A protein surface that mixes greasy and charged side chains poses a chemical problem: covering the greasy ones is favorable, but stripping water from their charged neighbors is costly. The site considered here, built mostly from β-strands of the bacterial UPF0235 protein CR990_00020, was such a surface.

Target sequence: MTGAANADWLEENAEGLVLRIYVQPRASRNAVAGVHDSRLKLRLAAPPVDGAANKMCLKYLAKLLKRPKSDLEIISGASSRNKRIFCRVPDAAARRAAVNGLLDLAGQGRAEHFSGP

Starting nanobody (VHH): QVQLQESGGGLVQPGGSLRLSCAASGRTDDNNTMGWFRQAPGKGREFVASIIVRNGVTDYTDSVKGRFTISRDNAKNTMYLQMNNLKPEDTATYYCARTEGNLLLRRPSEYDHWGQGTQVTVSS

In silico complex, binder last:
Amino acid sequence: MTGAANADWLEENAEGLVLRIYVQPRASRNAVAGVHDSRLKLRLAAPPVDGAANKMCLKYLAKLLKRPKSDLEIISGASSRNKRIFCRVPDAAARRAAVNGLLDLAGQGRAEHFSGP
Amino acid sequence: QVQLQESGGGLVQPGGSLRLSCAASGRTDDNNTMGWFRQAPGKGREFVASIIVRNGVTDYTDSVKGRFTISRDNAKNTMYLQMNNLKPEDTATYYCARTEGNLLLRRPSEYDHWGQGTQVTVSS
């Protein structure tokens, strides 16, 4: 069972995206570090306190998604390394582009869609 | 004060479908989470599904994923649970619940308002 569009850490609806995130603080720089336990792993240059890590998590994801930080909110796990974050992207084309960009960053890029011919 | 009333329960054969409704009355806004729970005889209330009203994000217990769909009609202030491919183990009293806030919540103790329940029986 495999599929480039099937990511356990990424869901979408008509209003936006839901991301399942694993946060690793105290990094030297912000980075996407692949998938950890079916979550997108983020290394964050922030101390391991909830307020600082949460703020950096939203700031970094907003940058990756090319969306204003005000479009993002933590909907689960504010006091946990395992977080669910909603990003508002009501425009379907923008939402598609954001999904493809995130999949590429995670190293899970979508299945090749070139068809021969 | 919010009051919740479930409807749509009944007796159905395995593989059948039912749609439950939860009508909310009283003051409501979109800053809330609503959910469905179920309780079989002799057991505690079990999380089934929830929805954050403002952004439409849903959550489901594993045993109902792909079979049940939670949704909401904002104009009617009504939440639904579409239950497809019903199994005998889905037999229970189903309760709707509501709490303020925009969080995915699975524990019954996290919900402030409850309906009186509607019976779903799946039997051949």

All structures and changes in binding came from computation, not measurement. Residues are numbered sequentially along each chain, without an antibody scheme. The starting design, which had no reliably predicted binding position, was the first running best.

## Variant 1: CDR2 and CDR3

With N55R, L103M and L104F, the nanobody came out behind in the prediction. Neither design docked convincingly, so contacts could not explain the difference.

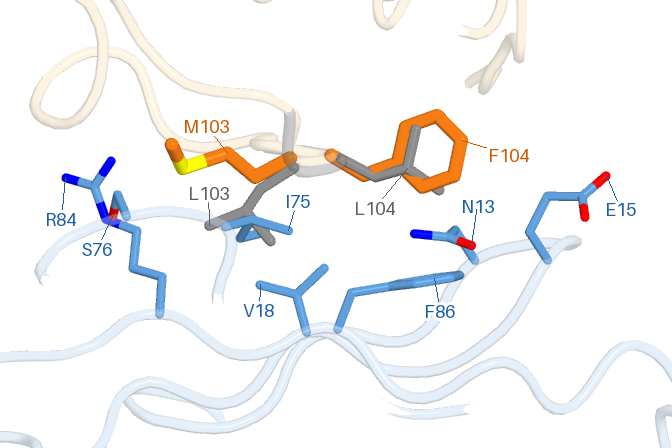
L104F and L103M near target I75 and R84, with the old binder laid onto the new pose (old side chains gray, new orange, target blue). Here and below, any dashes link polar atoms that lie close in one sampled model; the text follows the consensus of the predictions, so the two can differ.

## Variant 2: Tryptophan at 102

I52L, N102W and L104M scored below the starting design. Despite the added hydrophobic bulk, the modelled placement stayed uncertain and offered no explanation.

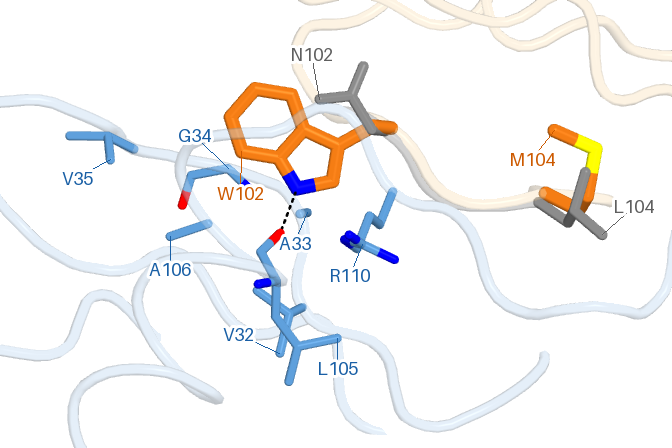
N102W and L104M near target V32, V35 and L105, with the old binder laid onto the new pose.

## Variant 3: Arginines in CDR3

N102R and L103R came out far ahead in the prediction and were carried forward. The binder now took a defined position, with its R102 forming a salt bridge to target E73 and its R103 grazing target I75. Positive charge plausibly suited the acidic E73, although neither mutation could be credited alone.

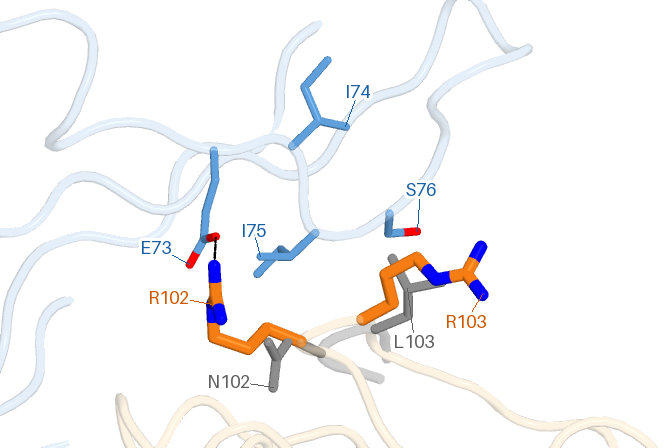
N102R and L103R beside target E73, I74, I75 and S76.

## Variant 4: Glutamate at 104

The combination of N55T, T58P and L104E scored below the running best. Binder T55, like the asparagine, made a backbone hydrogen bond to target N13 and lay against F86, while the new proline brushed target R84. Binder E104 kept leucine's backbone pairing with target I75 and its packing, adding contact with S76 and a salt bridge to R84. Dehydrating the glutamate may have cost more than that bridge repaid, or proline may have strained CDR2.

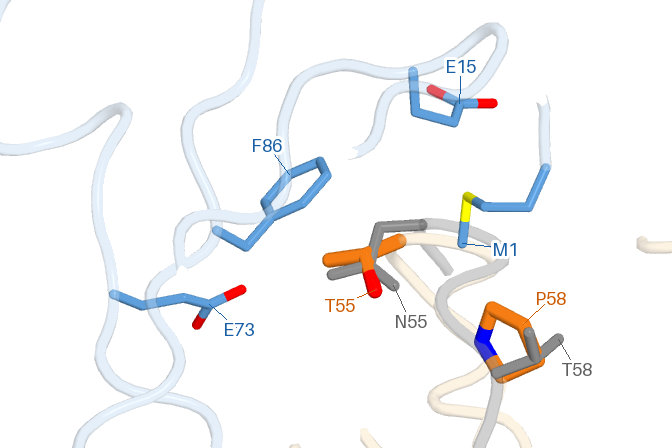
N55T and T58P with target E15, E73 and F86.

## Variant 5: Tyrosine at 55

D30N, N55Y and R107G came out ahead in the prediction, giving a new running best. Binder Y55 retained the contacts with target N13 and F86, added packing against E73 and I75, and hydrogen-bonded to E73. Tyrosine's broad ring and polar tip seemed suited to this mixed patch. Binder positions 30 and 107 made no lasting contact before or after, so Y55 was the likeliest contributor, though it was not tested alone.

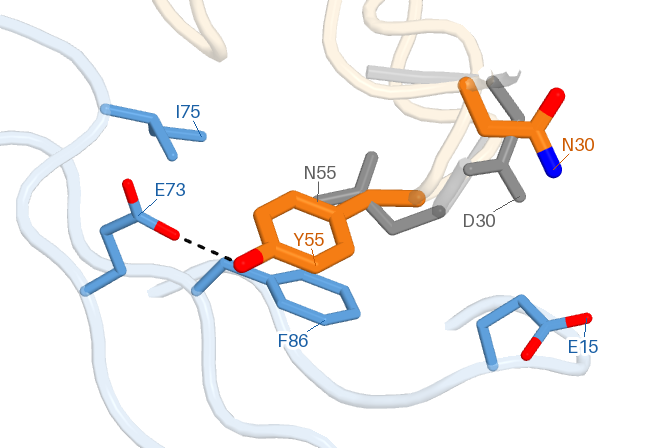
N55Y and D30N with target E73, I75 and F86.

## Variant 6: Three neighbors in CDR3

R102Q, R103L and L104Y fell far behind in the prediction. In the running best, these positions supplied the salt bridge to target E73, packing on I75 and R84, and backbone pairing with I75. The variant could not be placed reliably, perhaps because of the lost charges or the larger ring at 104.

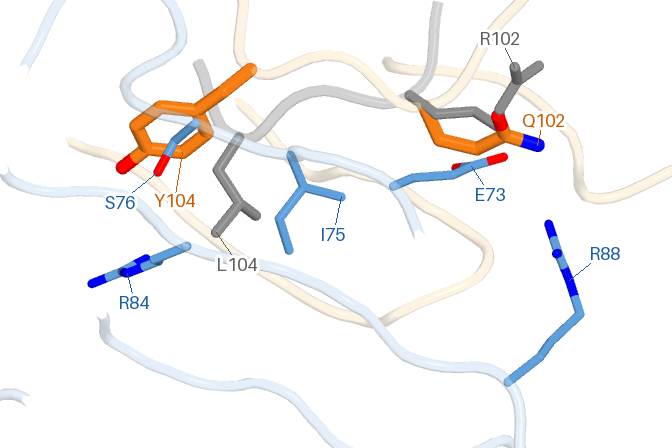
L104Y and R102Q with target E73, I75 and R84.

## Variant 7: Rearranging charges

R102N, G107R and D112A scored above the running best and were all kept, the first two restoring starting residues. Binder N102 still rested against target E73, with a hydrogen bond replacing the salt bridge, so that ion pair was evidently dispensable. Binder positions 107 and 112 had no persistent target contact in either design. They may have acted through loop shape or overall charge, but the contacts left the gain unexplained.

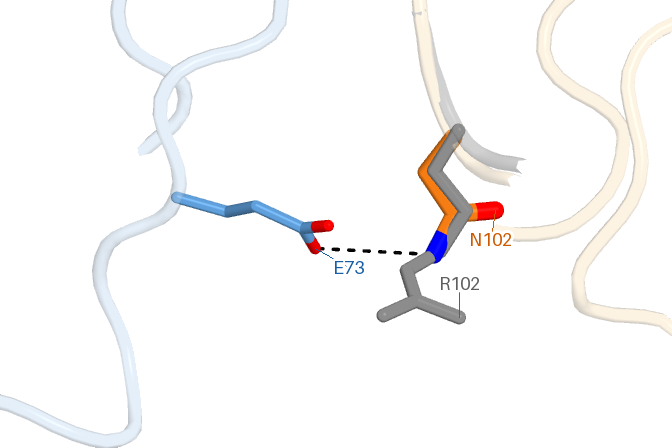
R102N beside target E73.

## Variant 8: Positions 55, 103 and 110

Y55N, R103L and E110D came out far behind in the prediction. Binder N55 preserved the hydrogen bonds to target N13 and E73 but no longer covered E73 and I75, and binder N102 lost its hydrogen bond to E73. Leucine at 103 still met target I75, and binder position 110 stayed out of the interface. The missing ring was a plausible cause.

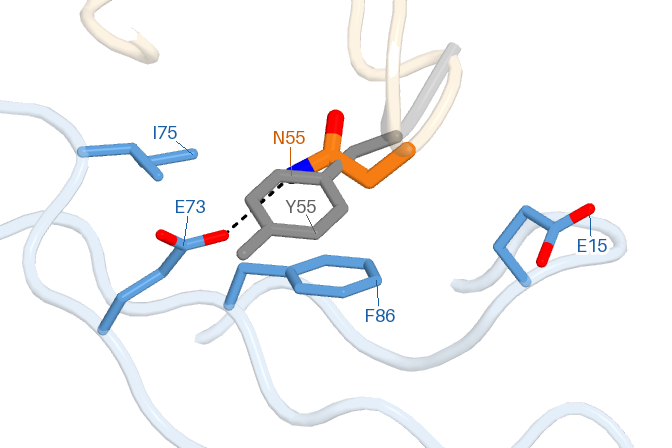
Y55N with target E15, E73, I75 and F86.

## Variant 9: Positions 30, 55 and 103

Paired instead with N30D, the mutations Y55N and R103L again scored far below the running best. Binder position 30 remained uninvolved, and position 55 again gave up its packing on target E73 and I75. The repetition pointed to the shared mutations without separating them.

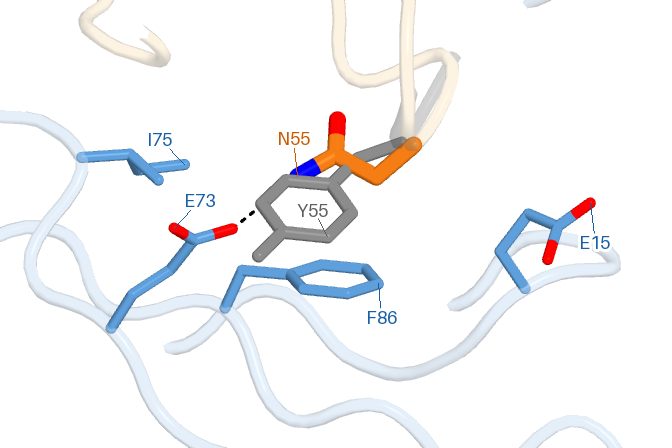
Y55N near target E73, I75 and F86.

## Variant 10: Arginine at 52

The prediction put I52R, Y55L and N102L far behind. No dependable pose remained. Binder I52 had lain against target I75, an awkward neighbor for a charge, and neither leucine side chain could replace the hydrogen bonds to target E73. Either problem might have contributed.

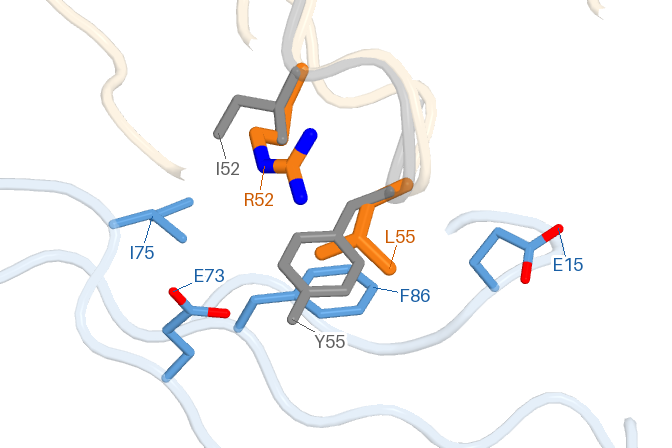
Y55L and I52R near target E73, I75 and F86, with the variant laid onto the earlier design's pose.

## Variant 11: Adjacent CDR2 positions

R54Q with Y55S scored far below the running best. Binder position 54 merely traded a glancing contact with target E15 for one with E73. Serine kept only tyrosine's packing on target F86, losing the contacts with N13, E73 and I75. It was probably too short to span the patch.

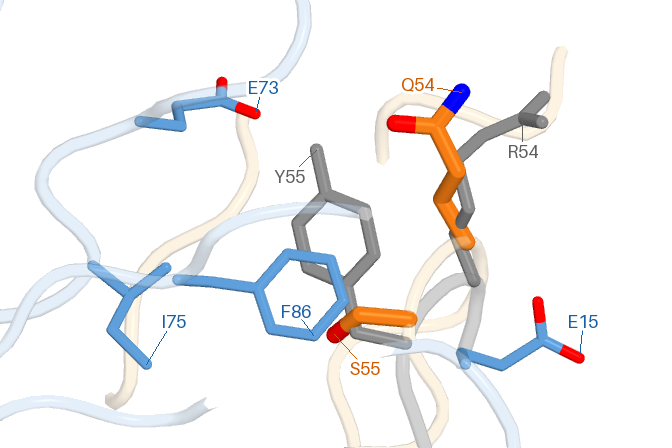
Y55S and R54Q with target E15, E73, I75 and F86.

## Variant 12: Redistributing bulk in CDR2

I52Y, Y55N and G56L landed far behind in the prediction, with no trustworthy placement. Binder I52 had sat against target I75, and binder G56 had skimmed target N13. Enlarging both may have crowded the loop just as it lost the ring at 55.

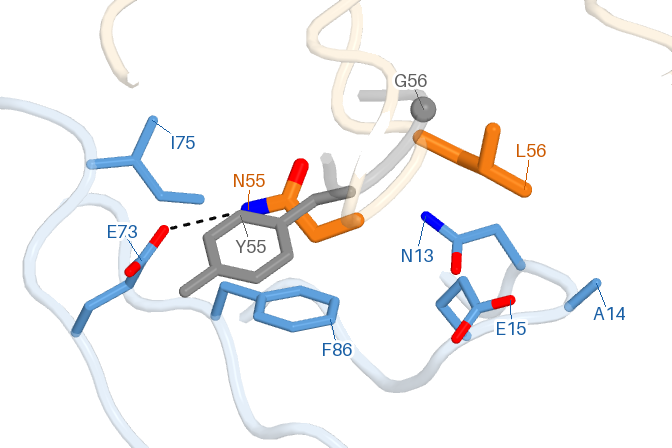
Y55N and G56L with target N13, E73, I75 and F86.

## Variant 13: Glutamine at 55

Together, Y55Q, R103L and L104T scored far below the running best. Binder Q55 kept its hydrogen bonds but lost packing on target E73 and I75, while binder L103 still contacted I75. Threonine at 104 retained the backbone pairing and hydrogen-bonded to target R84, but surrendered leucine's packing on I75, S76 and R84. Polar contacts apparently did not make up for the reduced coverage.

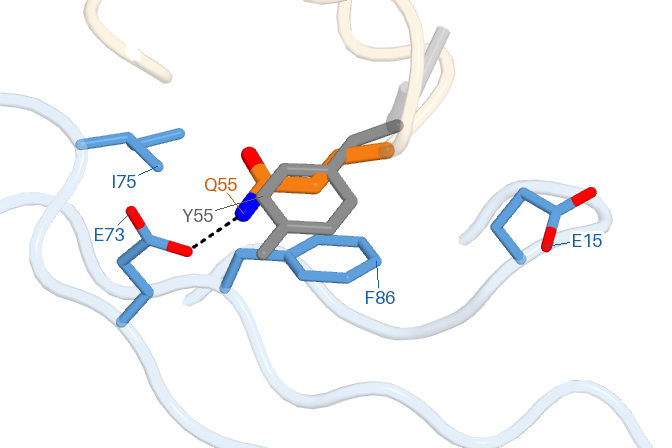
Y55Q with target E73, I75 and F86.

## Variant 14: Aromatic rings in CDR3

N102I, R103Y and L104W left the design far behind in the prediction, and its position became uncertain. Isoleucine lacked the amide with which asparagine could bond to target E73, and the large rings may not have fitted along target I75.

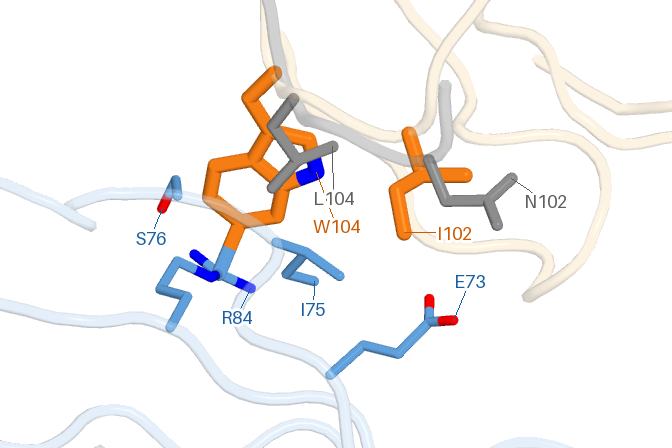
L104W and N102I with target E73, I75, S76 and R84.

## Variant 15: Methionines at 55 and 102

The variant carrying R54N, Y55M and N102M scored far below the running best. Binder M55 packed against the same residues as tyrosine, whereas M102 only brushed target E73, I74 and I75. Both positions lost their hydrogen bonds to E73, possibly leaving its carboxylate poorly satisfied. A new backbone hydrogen bond between binder N54 and target R88 did not rescue the design.

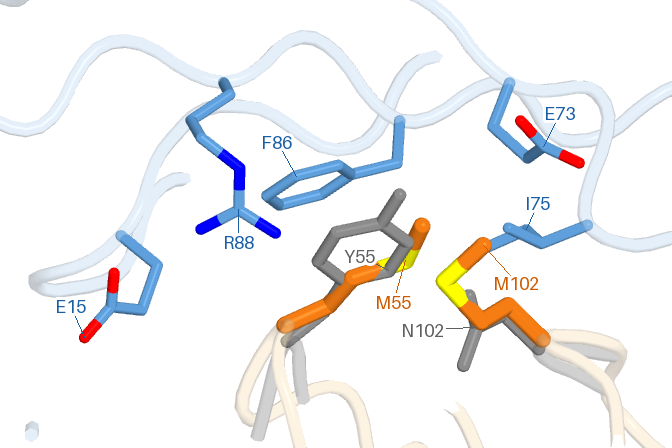
Y55M and N102M with target E73, I75, F86 and R88.

## Variant 16: Phenylalanines at 55 and 103

Y55F, N102A and R103F came out far behind in the prediction. Both phenylalanines preserved the earlier packing, but binder F55 and A102 made no hydrogen bonds to target E73, and the alanine hardly reached it. Binder R54 gained a salt bridge to E73, and binder G56 a backbone hydrogen bond to target N13, without offsetting the loss. The result suggested a role for the hydroxyl and amide, though losing R103 could also have mattered.

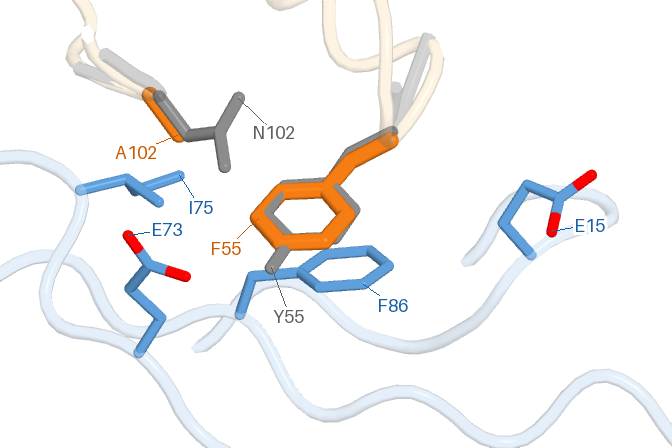
Y55F and N102A with target E73, I75 and F86.

## Variant 17: Positions 52, 55 and 59

I52V, Y55S and D59R scored far below the running best, and the model found no convincing placement. Shortening binder residues 52 and 55 probably weakened the predicted packing around target I75. Binder D59 had made no stable contact, so its part was unclear.

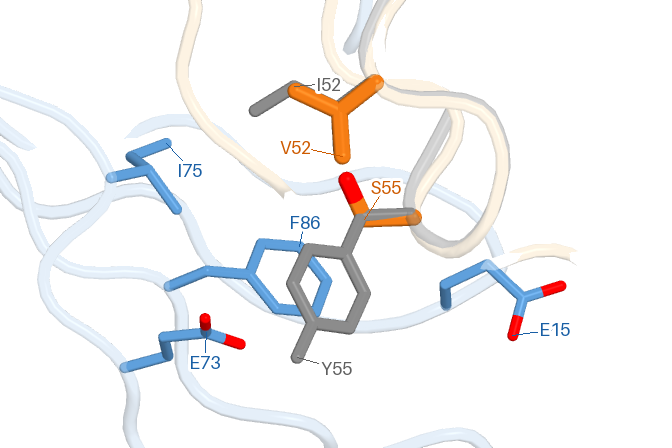
Y55S and I52V near target E73, I75 and F86, with the variant laid onto the earlier design's pose.

## What the predictions favored

Variant 7 was the overall best, far ahead of the start in the prediction and with a confidently modelled interface. Its net mutations were D30N, N55Y, L103R and D112A.

Final sequence: QVQLQESGGGLVQPGGSLRLSCAASGRTDNNNTMGWFRQAPGKGREFVASIIVRYGVTDYTDSVKGRFTISRDNAKNTMYLQMNNLKPEDTATYYCARTEGNRLLRRPSEYAHWGQGTQVTVSS

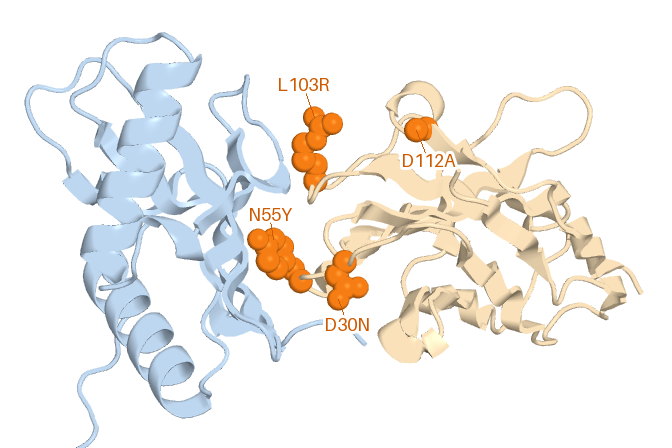
The whole final complex, with the target pale blue, the binder pale orange and side chains that differ from the start as orange spheres.

The predictions favored a binder that covered target I75 and F86 while giving target E73 hydrogen-bond partners. In CDR2, Y55 did both and also made a backbone hydrogen bond to target N13. Aliphatic residues supported it, with binder I52 on target I75 and binder V57 on target V18 and F86.

In CDR3, the favored pattern was a hydrogen-bond donor at 102 facing target E73, arginine at 103 lying against target I75, and leucine at 104, which paired with the I75 backbone and packed on target I75, S76 and R84. Because mutations always came in groups, these individual preferences remained inferences.

The predictions disfavored combinations that removed the ring or hydroxyl at binder position 55, made 102 nonpolar, replaced R103, or put large aromatics at 52 or 104. An added salt bridge was no guarantee of better predicted binding, and the best design combined close packing with neutral hydrogen-bond donors around the target's glutamate.